# Substitutions in a minibinder against a PTS EIIB type-4 domain-containing protein

The target is a PTS EIIB type-4 domain-containing protein from Erysipelotrichaceae.

Target sequence: MIVQLRIDERLIHGQITTAWSRFLDVSRIVVASDKLAKDPLTTQTLLMSAPAGKKVAVKTIPDAIKLLSDPRVDTVRVLIIVDNPKDAVALVKALPISEVNVANYVKKKSANKVNLTRGVNSDPEDLVYFKELAQIGGHVFSQLIPSNPSENFAEIVSKL

Starting binder sequence: VSETAVLMLVPAALAFGNDEAGKKKLRRLAKKYKAEKDPKKKEKIGDKVMKQVNKVFNKAFLQ

Backbone model:
């Protein structure tokens, strides 16, 4: 079962990822990125950063879709992590995802960015994907850590 | 497939999960890759190595 799709620019971030994996009771974490899956050193580092008792996979977007389309996924609880909204849209279109957490996307080096909520900025290109996510992602929210209030991200984007 | 990808990801796959038949096939493919001197044939074997790496990881991930 895919419990959540998380957009987090930092991908796996120690204490935050551990807290979410425990809060969601997930046993599987999929990091989906075409760029990172092609980098063997970064892939190895991510595999070694798995929270205790959790399994991590690092996949391209197509390979993540193939892996997560296996019926045996229904027997486990999965957190998917991507670092951008375009890849999140691709996964939502291909997989049974109903919970989308836009957790962290600062994009420090982008020009013409607009602050959407705490820790989430968008430029015009990314905003197209955030708007699409709000339409197709089911429950689309923003929450950096489990103890923070959840914000209705779809509602935030609808006012733009 | 890069030689760096084979060198880094084959040992990681061999350390992951309990698919001993899949790991045995991966070791055979990795040995064939290392021995091959023709760059065109080596690339094709490398693709087979990486497909087998993915099979070992996916099986272990879903167990």

All structures and changes in binding described here are computed predictions, not measurements.

## Met8Glu

Met8Glu, in helix 1 of the binder, ranks worse than the starting design. The methionine lies against target Pro40, Leu41 and Gln44, whereas the mutant cannot be placed on the target with confidence. Glutamate probably suits this largely nonpolar patch poorly, since its carboxylate would have to shed water without gaining a charged partner.

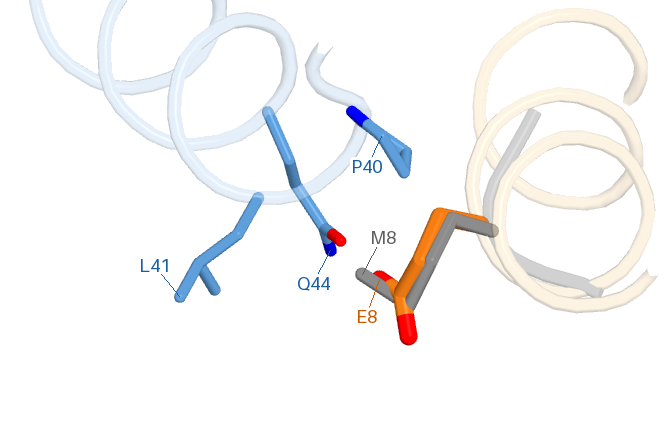
Met8Glu beside target Pro40, Leu41 and Gln44, with the old side chain in gray, the new one in orange and target residues in blue. Here and below, any dashes link polar atoms that lie close in one sampled model; the description keeps to bonds found in a majority of the models.

## Gln63Trp

At the binder's C-terminus, Gln63Trp also ranks worse than the start. Gln63 hydrogen-bonds to target Arg28 through its backbone, and no reliable binding mode emerges with tryptophan. A backbone bond needs no particular side chain, so the difficulty may lie in accommodating the bulky indole nearby.

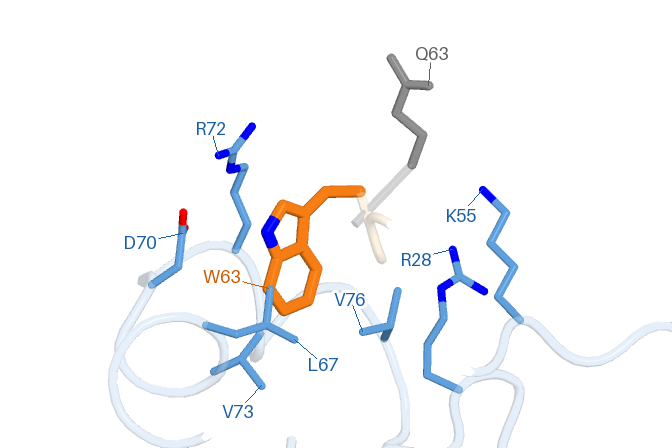
Gln63Trp with target residues including Arg28, Lys55, Leu67 and Arg72.

## Ala5Val

The helix 1 mutant Ala5Val ranks worse. The methyl group of Ala5 rests on target Pro40, and with valine the binder's position becomes uncertain. One plausible reading is that the fit leaves little room for a β-branched side chain, which is also less favorable in a helix.

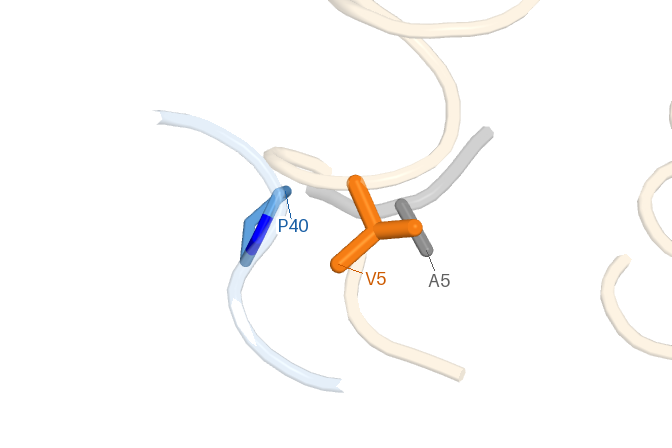
Ala5Val next to target Pro40.

## Met8Gln

With Met8Gln, the design ranks worse than the start. Glutamine is close to methionine in length, but no dependable model shows it taking over the contacts with target Pro40, Leu41 and Gln44. Since a neutral amide and a charged carboxylate both fall short here, the loss of nonpolar surface is a likelier common cause than charge alone.

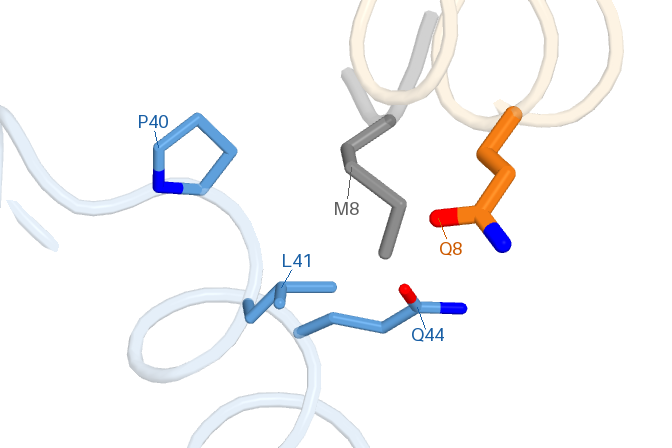
Met8Gln with target Pro40, Leu41 and Gln44.

## Asn54Trp + Phe61Lys + Leu62Asp

Asn54Trp + Phe61Lys + Leu62Asp, all in binder helix 3, together rank worse. In the starting design, Asn54 only grazes target Lys59, while Leu62 lies against target Leu67, Asp70 and Arg72. Phe61 makes a backbone hydrogen bond to target Arg28 and occupies a pocket formed by that residue, Ile29, Val30, Lys55, Val56, Ala57 and Leu67.

The mutant has no well-defined place on the target. Putting charges in place of two packed hydrophobic side chains is a likely reason, although the three substitutions cannot be judged separately.

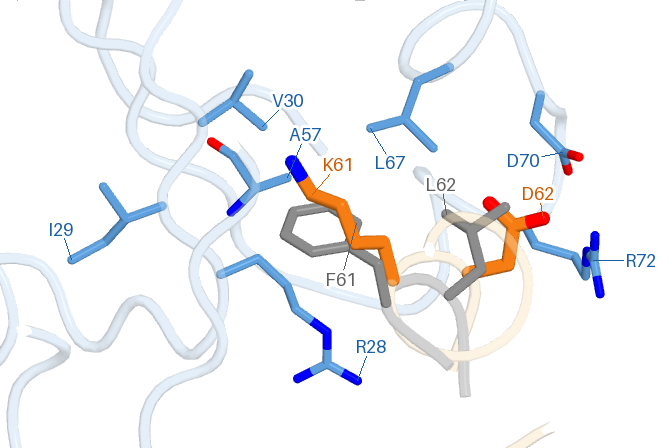
Phe61Lys + Leu62Asp laid onto the earlier design's pose, with target residues including Arg28, Val30, Leu67 and Arg72.

## Ala60Asp

Ala60Asp, in helix 3, ranks worse than the start. Ala60 reaches target Lys55 through a backbone hydrogen bond. An aspartate might seem a natural partner for that lysine, but the modelled complex is too uncertain to show any such pairing. The contacts do not explain this result.

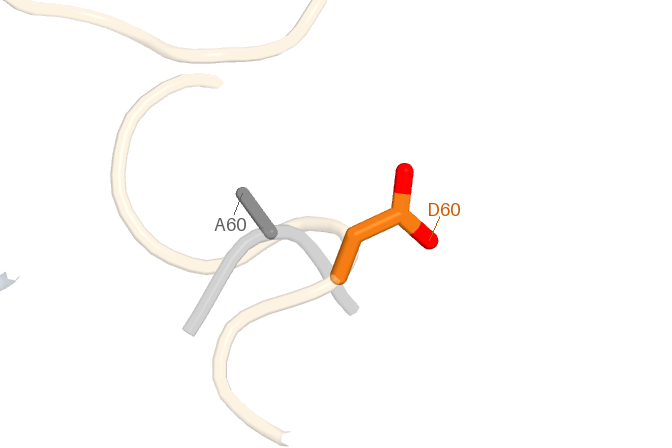
Ala60Asp, with no target residue close enough to be drawn.

## Leu62Met

Exchanging one hydrophobic side chain for another, Leu62Met ranks worse. Leucine fits against target Leu67, Asp70 and Arg72, whereas methionine yields no trustworthy arrangement of the two proteins. Nonpolar character alone appears insufficient, and leucine's compact, branched shape may matter as well.

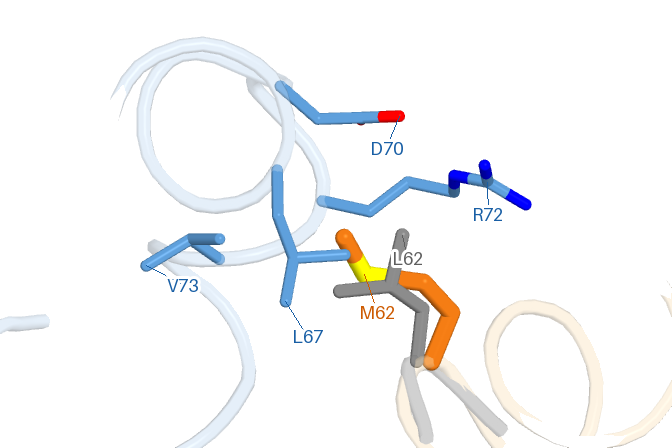
Leu62Met among target Leu67, Asp70, Arg72 and Val73.

## Leu9Ile

In helix 1, the isomeric substitution Leu9Ile ranks worse. Leu9 touches target Pro40 and Thr43, and the mutant's contacts cannot be assigned with confidence. Moving the branch point closer to the backbone may reduce how much of the side chain reaches this surface.

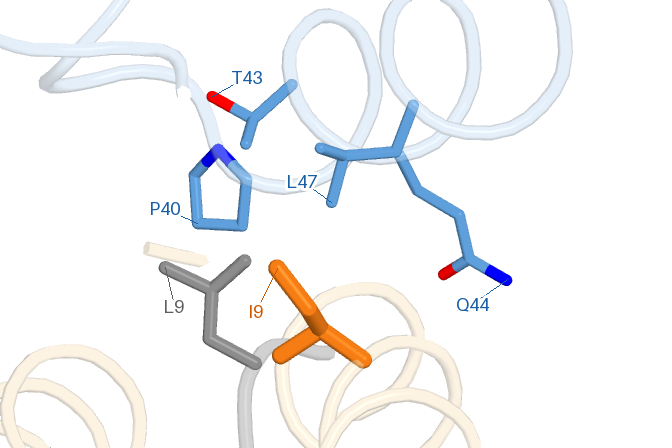
Leu9Ile with target Pro40, Thr43, Gln44 and Leu47.

## Leu62Lys

Leu62Lys ranks worse, leaving the start as the best design so far. Of the target residues that leucine touches, Asp70 could in principle attract a lysine, but Arg72 has the same charge as lysine and Leu67 is nonpolar. The prediction does not settle on a bound arrangement. As with methionine, a flexible, unbranched chain may be a poor replacement for leucine's shape.

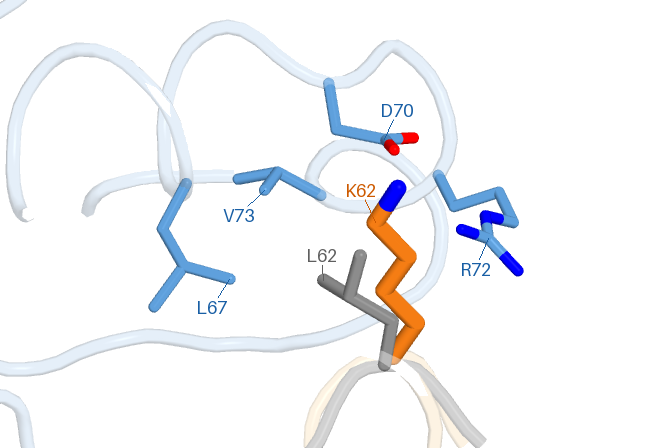
Leu62Lys laid onto the earlier design's pose, beside target Leu67, Asp70, Arg72 and Val73.

## Phe61Trp

Phe61Trp ranks better than the start and becomes the best design so far. Tryptophan keeps the backbone hydrogen bond to target Arg28 and most of phenylalanine's packing, and it extends to target Val78. It also forms hydrogen bonds to the target backbone at Ile29 and Lys55.

The indole seems suited to a pocket bordered by β-strands, offering a larger ring for the nonpolar side chains and an NH group for backbone carbonyls. A phenyl ring has no such donor.

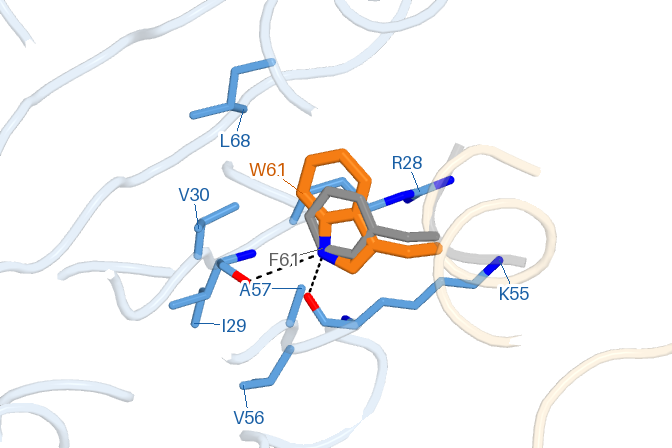
Phe61Trp with target residues including Arg28, Ile29, Val30, Lys55 and Ala57.

## Lys59Glu

Added to the Trp61 design, the helix 3 charge reversal Lys59Glu ranks better and is carried forward. Binder Lys59 has no lasting contact with the target, whereas Glu59 forms a salt bridge with target Arg72. Elsewhere, binder Phe16 gains a contact with target Leu47. The improvement probably comes from placing a complementary charge beside the arginine.

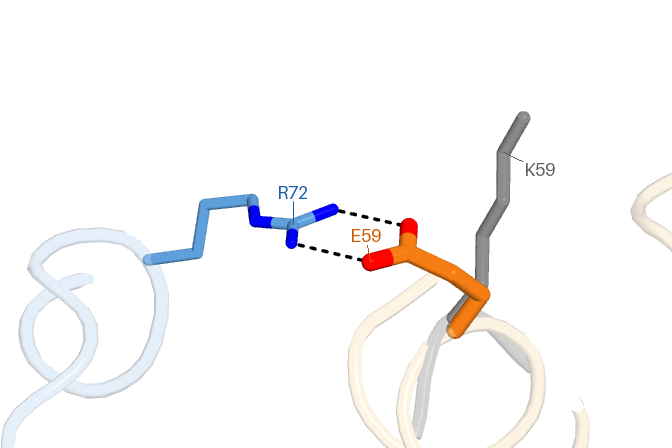
Lys59Glu next to target Arg72.

## Leu62His

The Leu62His mutant ranks far worse than the best design so far, and leucine is retained. Histidine still meets target Leu67, Asp70 and Arg72 and adds a backbone hydrogen bond to target Arg28, while binder Trp61 picks up target Val73.

These contacts do not account for so large a drop. A flat, polar imidazole may fit less closely and cost more to remove from water, consistent with the preference for leucine over methionine and lysine.

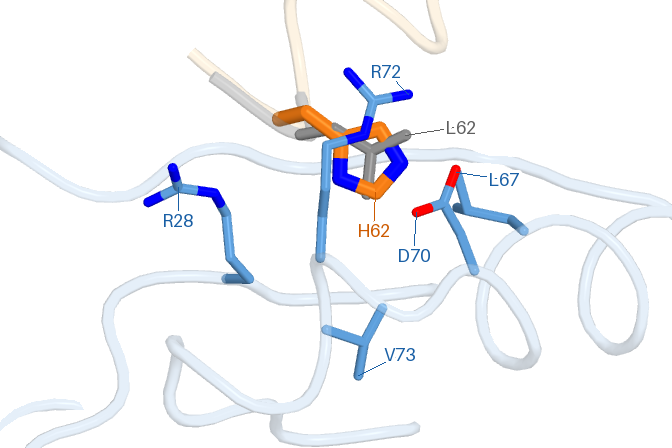
Leu62His with target Arg28, Leu67, Asp70, Arg72 and Val73.

## Val1Met + Leu9Phe + Gln63Ser

The combination Val1Met + Leu9Phe + Gln63Ser ranks far better, and all three substitutions join the best design so far. At the N-terminus, Val1 has no persistent partner, but Met1 reaches target Lys38. Phe9 keeps leucine's contacts with target Pro40 and Thr43 and spreads onto Lys38 and Asp39. Binder Ala12 also comes against target Gln44.

At the other end, Ser63 preserves the backbone hydrogen bonds that Gln63 by now makes to target Arg28 and Lys55, and adds a side-chain bond to Lys55. Broader packing around helix 1 and a small polar terminal residue may both help, but this mutant does not separate their contributions.

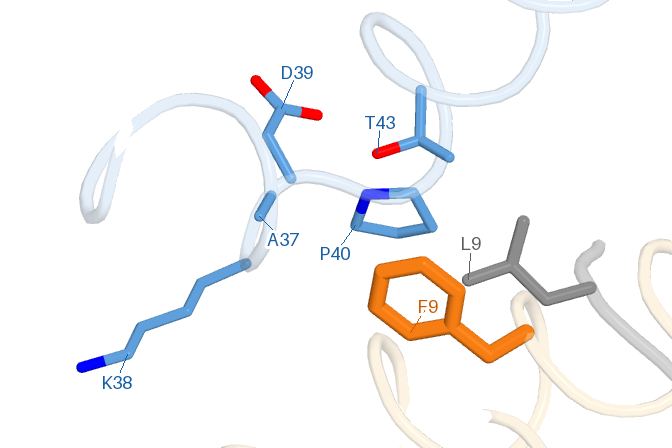
Leu9Phe with target Ala37, Lys38, Asp39, Pro40 and Thr43.

## Glu59Ala

Glu59Ala ranks far worse, so glutamate stays. The salt bridge to target Arg72 disappears, and alanine makes no consistent contact in its place. Because alanine is very comfortable in a helix, the missing charge pair is the likeliest cause. Glutamate outranks both lysine and alanine here, which suggests that the negative charge contributes more than just relief from repulsion.

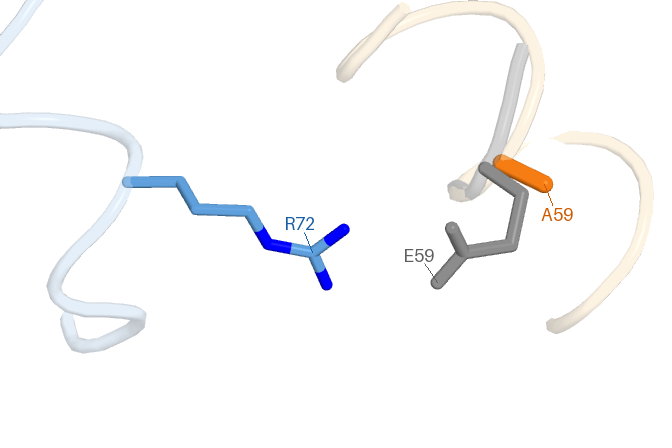
Glu59Ala beside target Arg72.

## Ala12Ile

With Ala12Ile in helix 1, the design ranks better, and the substitution is kept. Alanine touches only target Gln44, while isoleucine spans Gln44 and Pro40. Binder Trp61 also gains a contact with target Val73.

The larger side chain probably fills spare space beside the proline. Ala5Val makes a similar chemical change in the same helix with the opposite result, so the value of added bulk seems to depend on the room available.

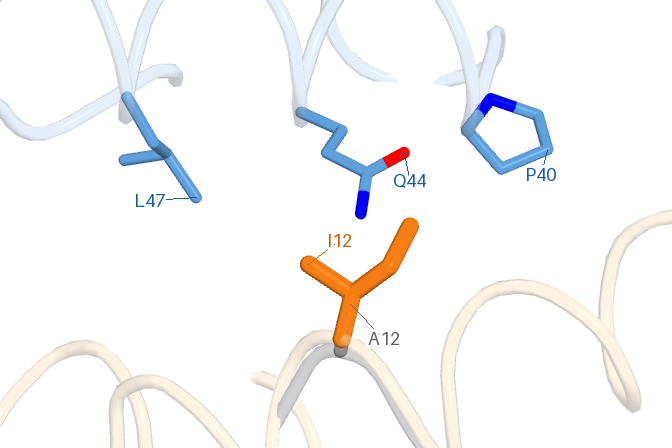
Ala12Ile with target Pro40, Gln44 and Leu47.

## Phe9Asp

Against the best design so far, Phe9Asp ranks far worse and is not kept. The phenyl ring covers target Lys38, Asp39, Pro40 and Thr43, but aspartate merely brushes Pro40. The losses extend further, as binder Met1 leaves target Lys38 and binder Ala5 and Ile12 both lose target Pro40.

Phe9 thus appears to help seat this whole stretch of the binder. A short carboxylate offers little nonpolar surface and may also be repelled by target Asp39.

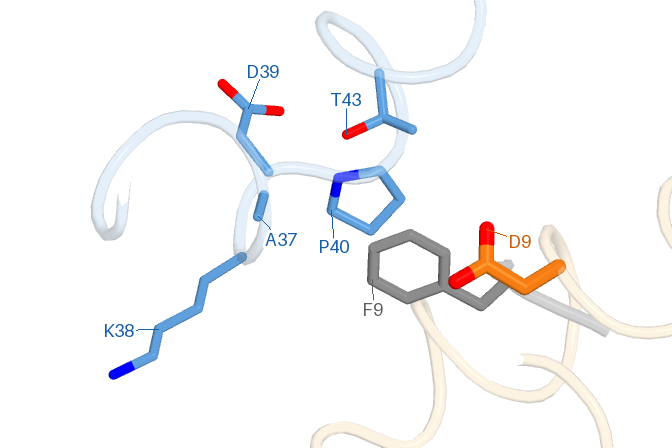
Phe9Asp with target Ala37, Lys38, Asp39, Pro40 and Thr43.

## Asn58Thr

The helix 3 mutant Asn58Thr ranks about the same, and asparagine remains. Both side chains hydrogen-bond to target Lys59, but threonine lacks asparagine's contact with target Leu67. Binder Leu62 also loses target Asp70, while binder Asn54 gains a backbone hydrogen bond to target Lys59 and binder Phe57 meets target Thr43. With the hydrogen bond from position 58 preserved, these gains and losses may roughly cancel.

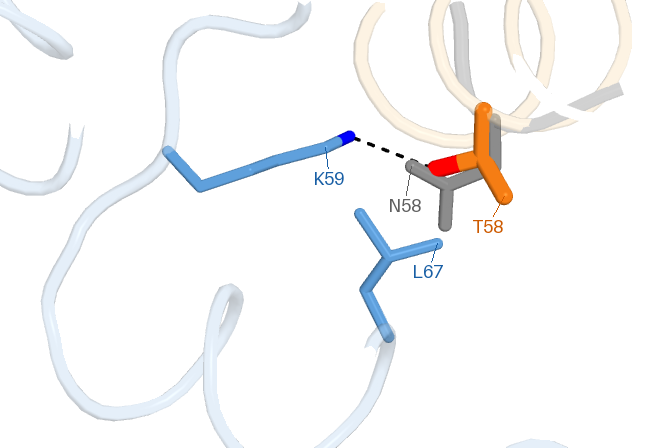
Asn58Thr beside target Lys59 and Leu67.

## Thr4Glu

Thr4Glu, early in helix 1, leaves the ranking essentially unchanged and is not carried forward. Although Thr4 touches target Pro40 in the starting design, it has no stable contact in the best design so far, and neither does glutamate. The new charge presumably stays in solvent.

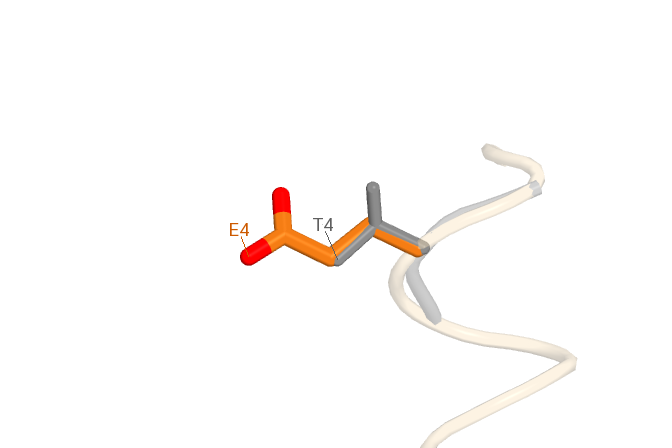
Thr4Glu, with no target residue near enough to be shown.

## The final design

The best design overall carries Val1Met + Leu9Phe + Ala12Ile + Lys59Glu + Phe61Trp + Gln63Ser. It ranks far better than the start, and its interface is predicted with confidence.

Final binder sequence: MSETAVLMFVPIALAFGNDEAGKKKLRRLAKKYKAEKDPKKKEKIGDKVMKQVNKVFNEAWLS

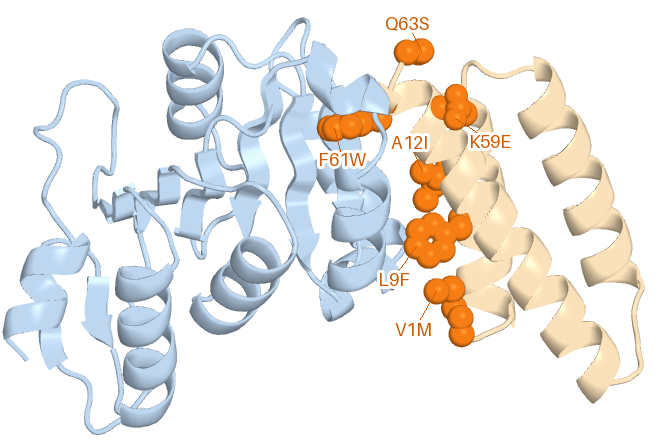
The whole final complex, with the target in pale blue, the binder in pale orange and the side chains that differ from the start as orange spheres.

## What the target wants from a binder

The predictions favor a binder that engages two regions. The first is the target helix around Pro40, which binder helix 1 covers with nonpolar side chains: a small alanine at position 5, methionine at 8, a broad phenylalanine at 9 and isoleucine at 12. Binder Phe16 and Phe57 extend this cover to target Leu47.

The second region comprises the target strands bearing Arg28 and Lys55 and the neighboring surface around Leu67 and Arg72. Here the predictions favor tryptophan at binder position 61, for both packing and hydrogen bonding, with leucine at 62 and a glutamate at 59 to pair with target Arg72. Either asparagine or threonine at 58 supplies a hydrogen bond to target Lys59. Binder Met1 and Ser63 add contacts at the termini, though their individual worth is unresolved.

The predictions disfavor glutamate or glutamine at binder position 8, aspartate at 9 or 60, β-branching at 5 or 9, tryptophan at 63, loss of the acid at 59, and every replacement tried for Leu62. An added charge is favored where it forms a salt bridge and tolerated at position 4, where it makes no steady contact, but is best kept out of the packed nonpolar positions.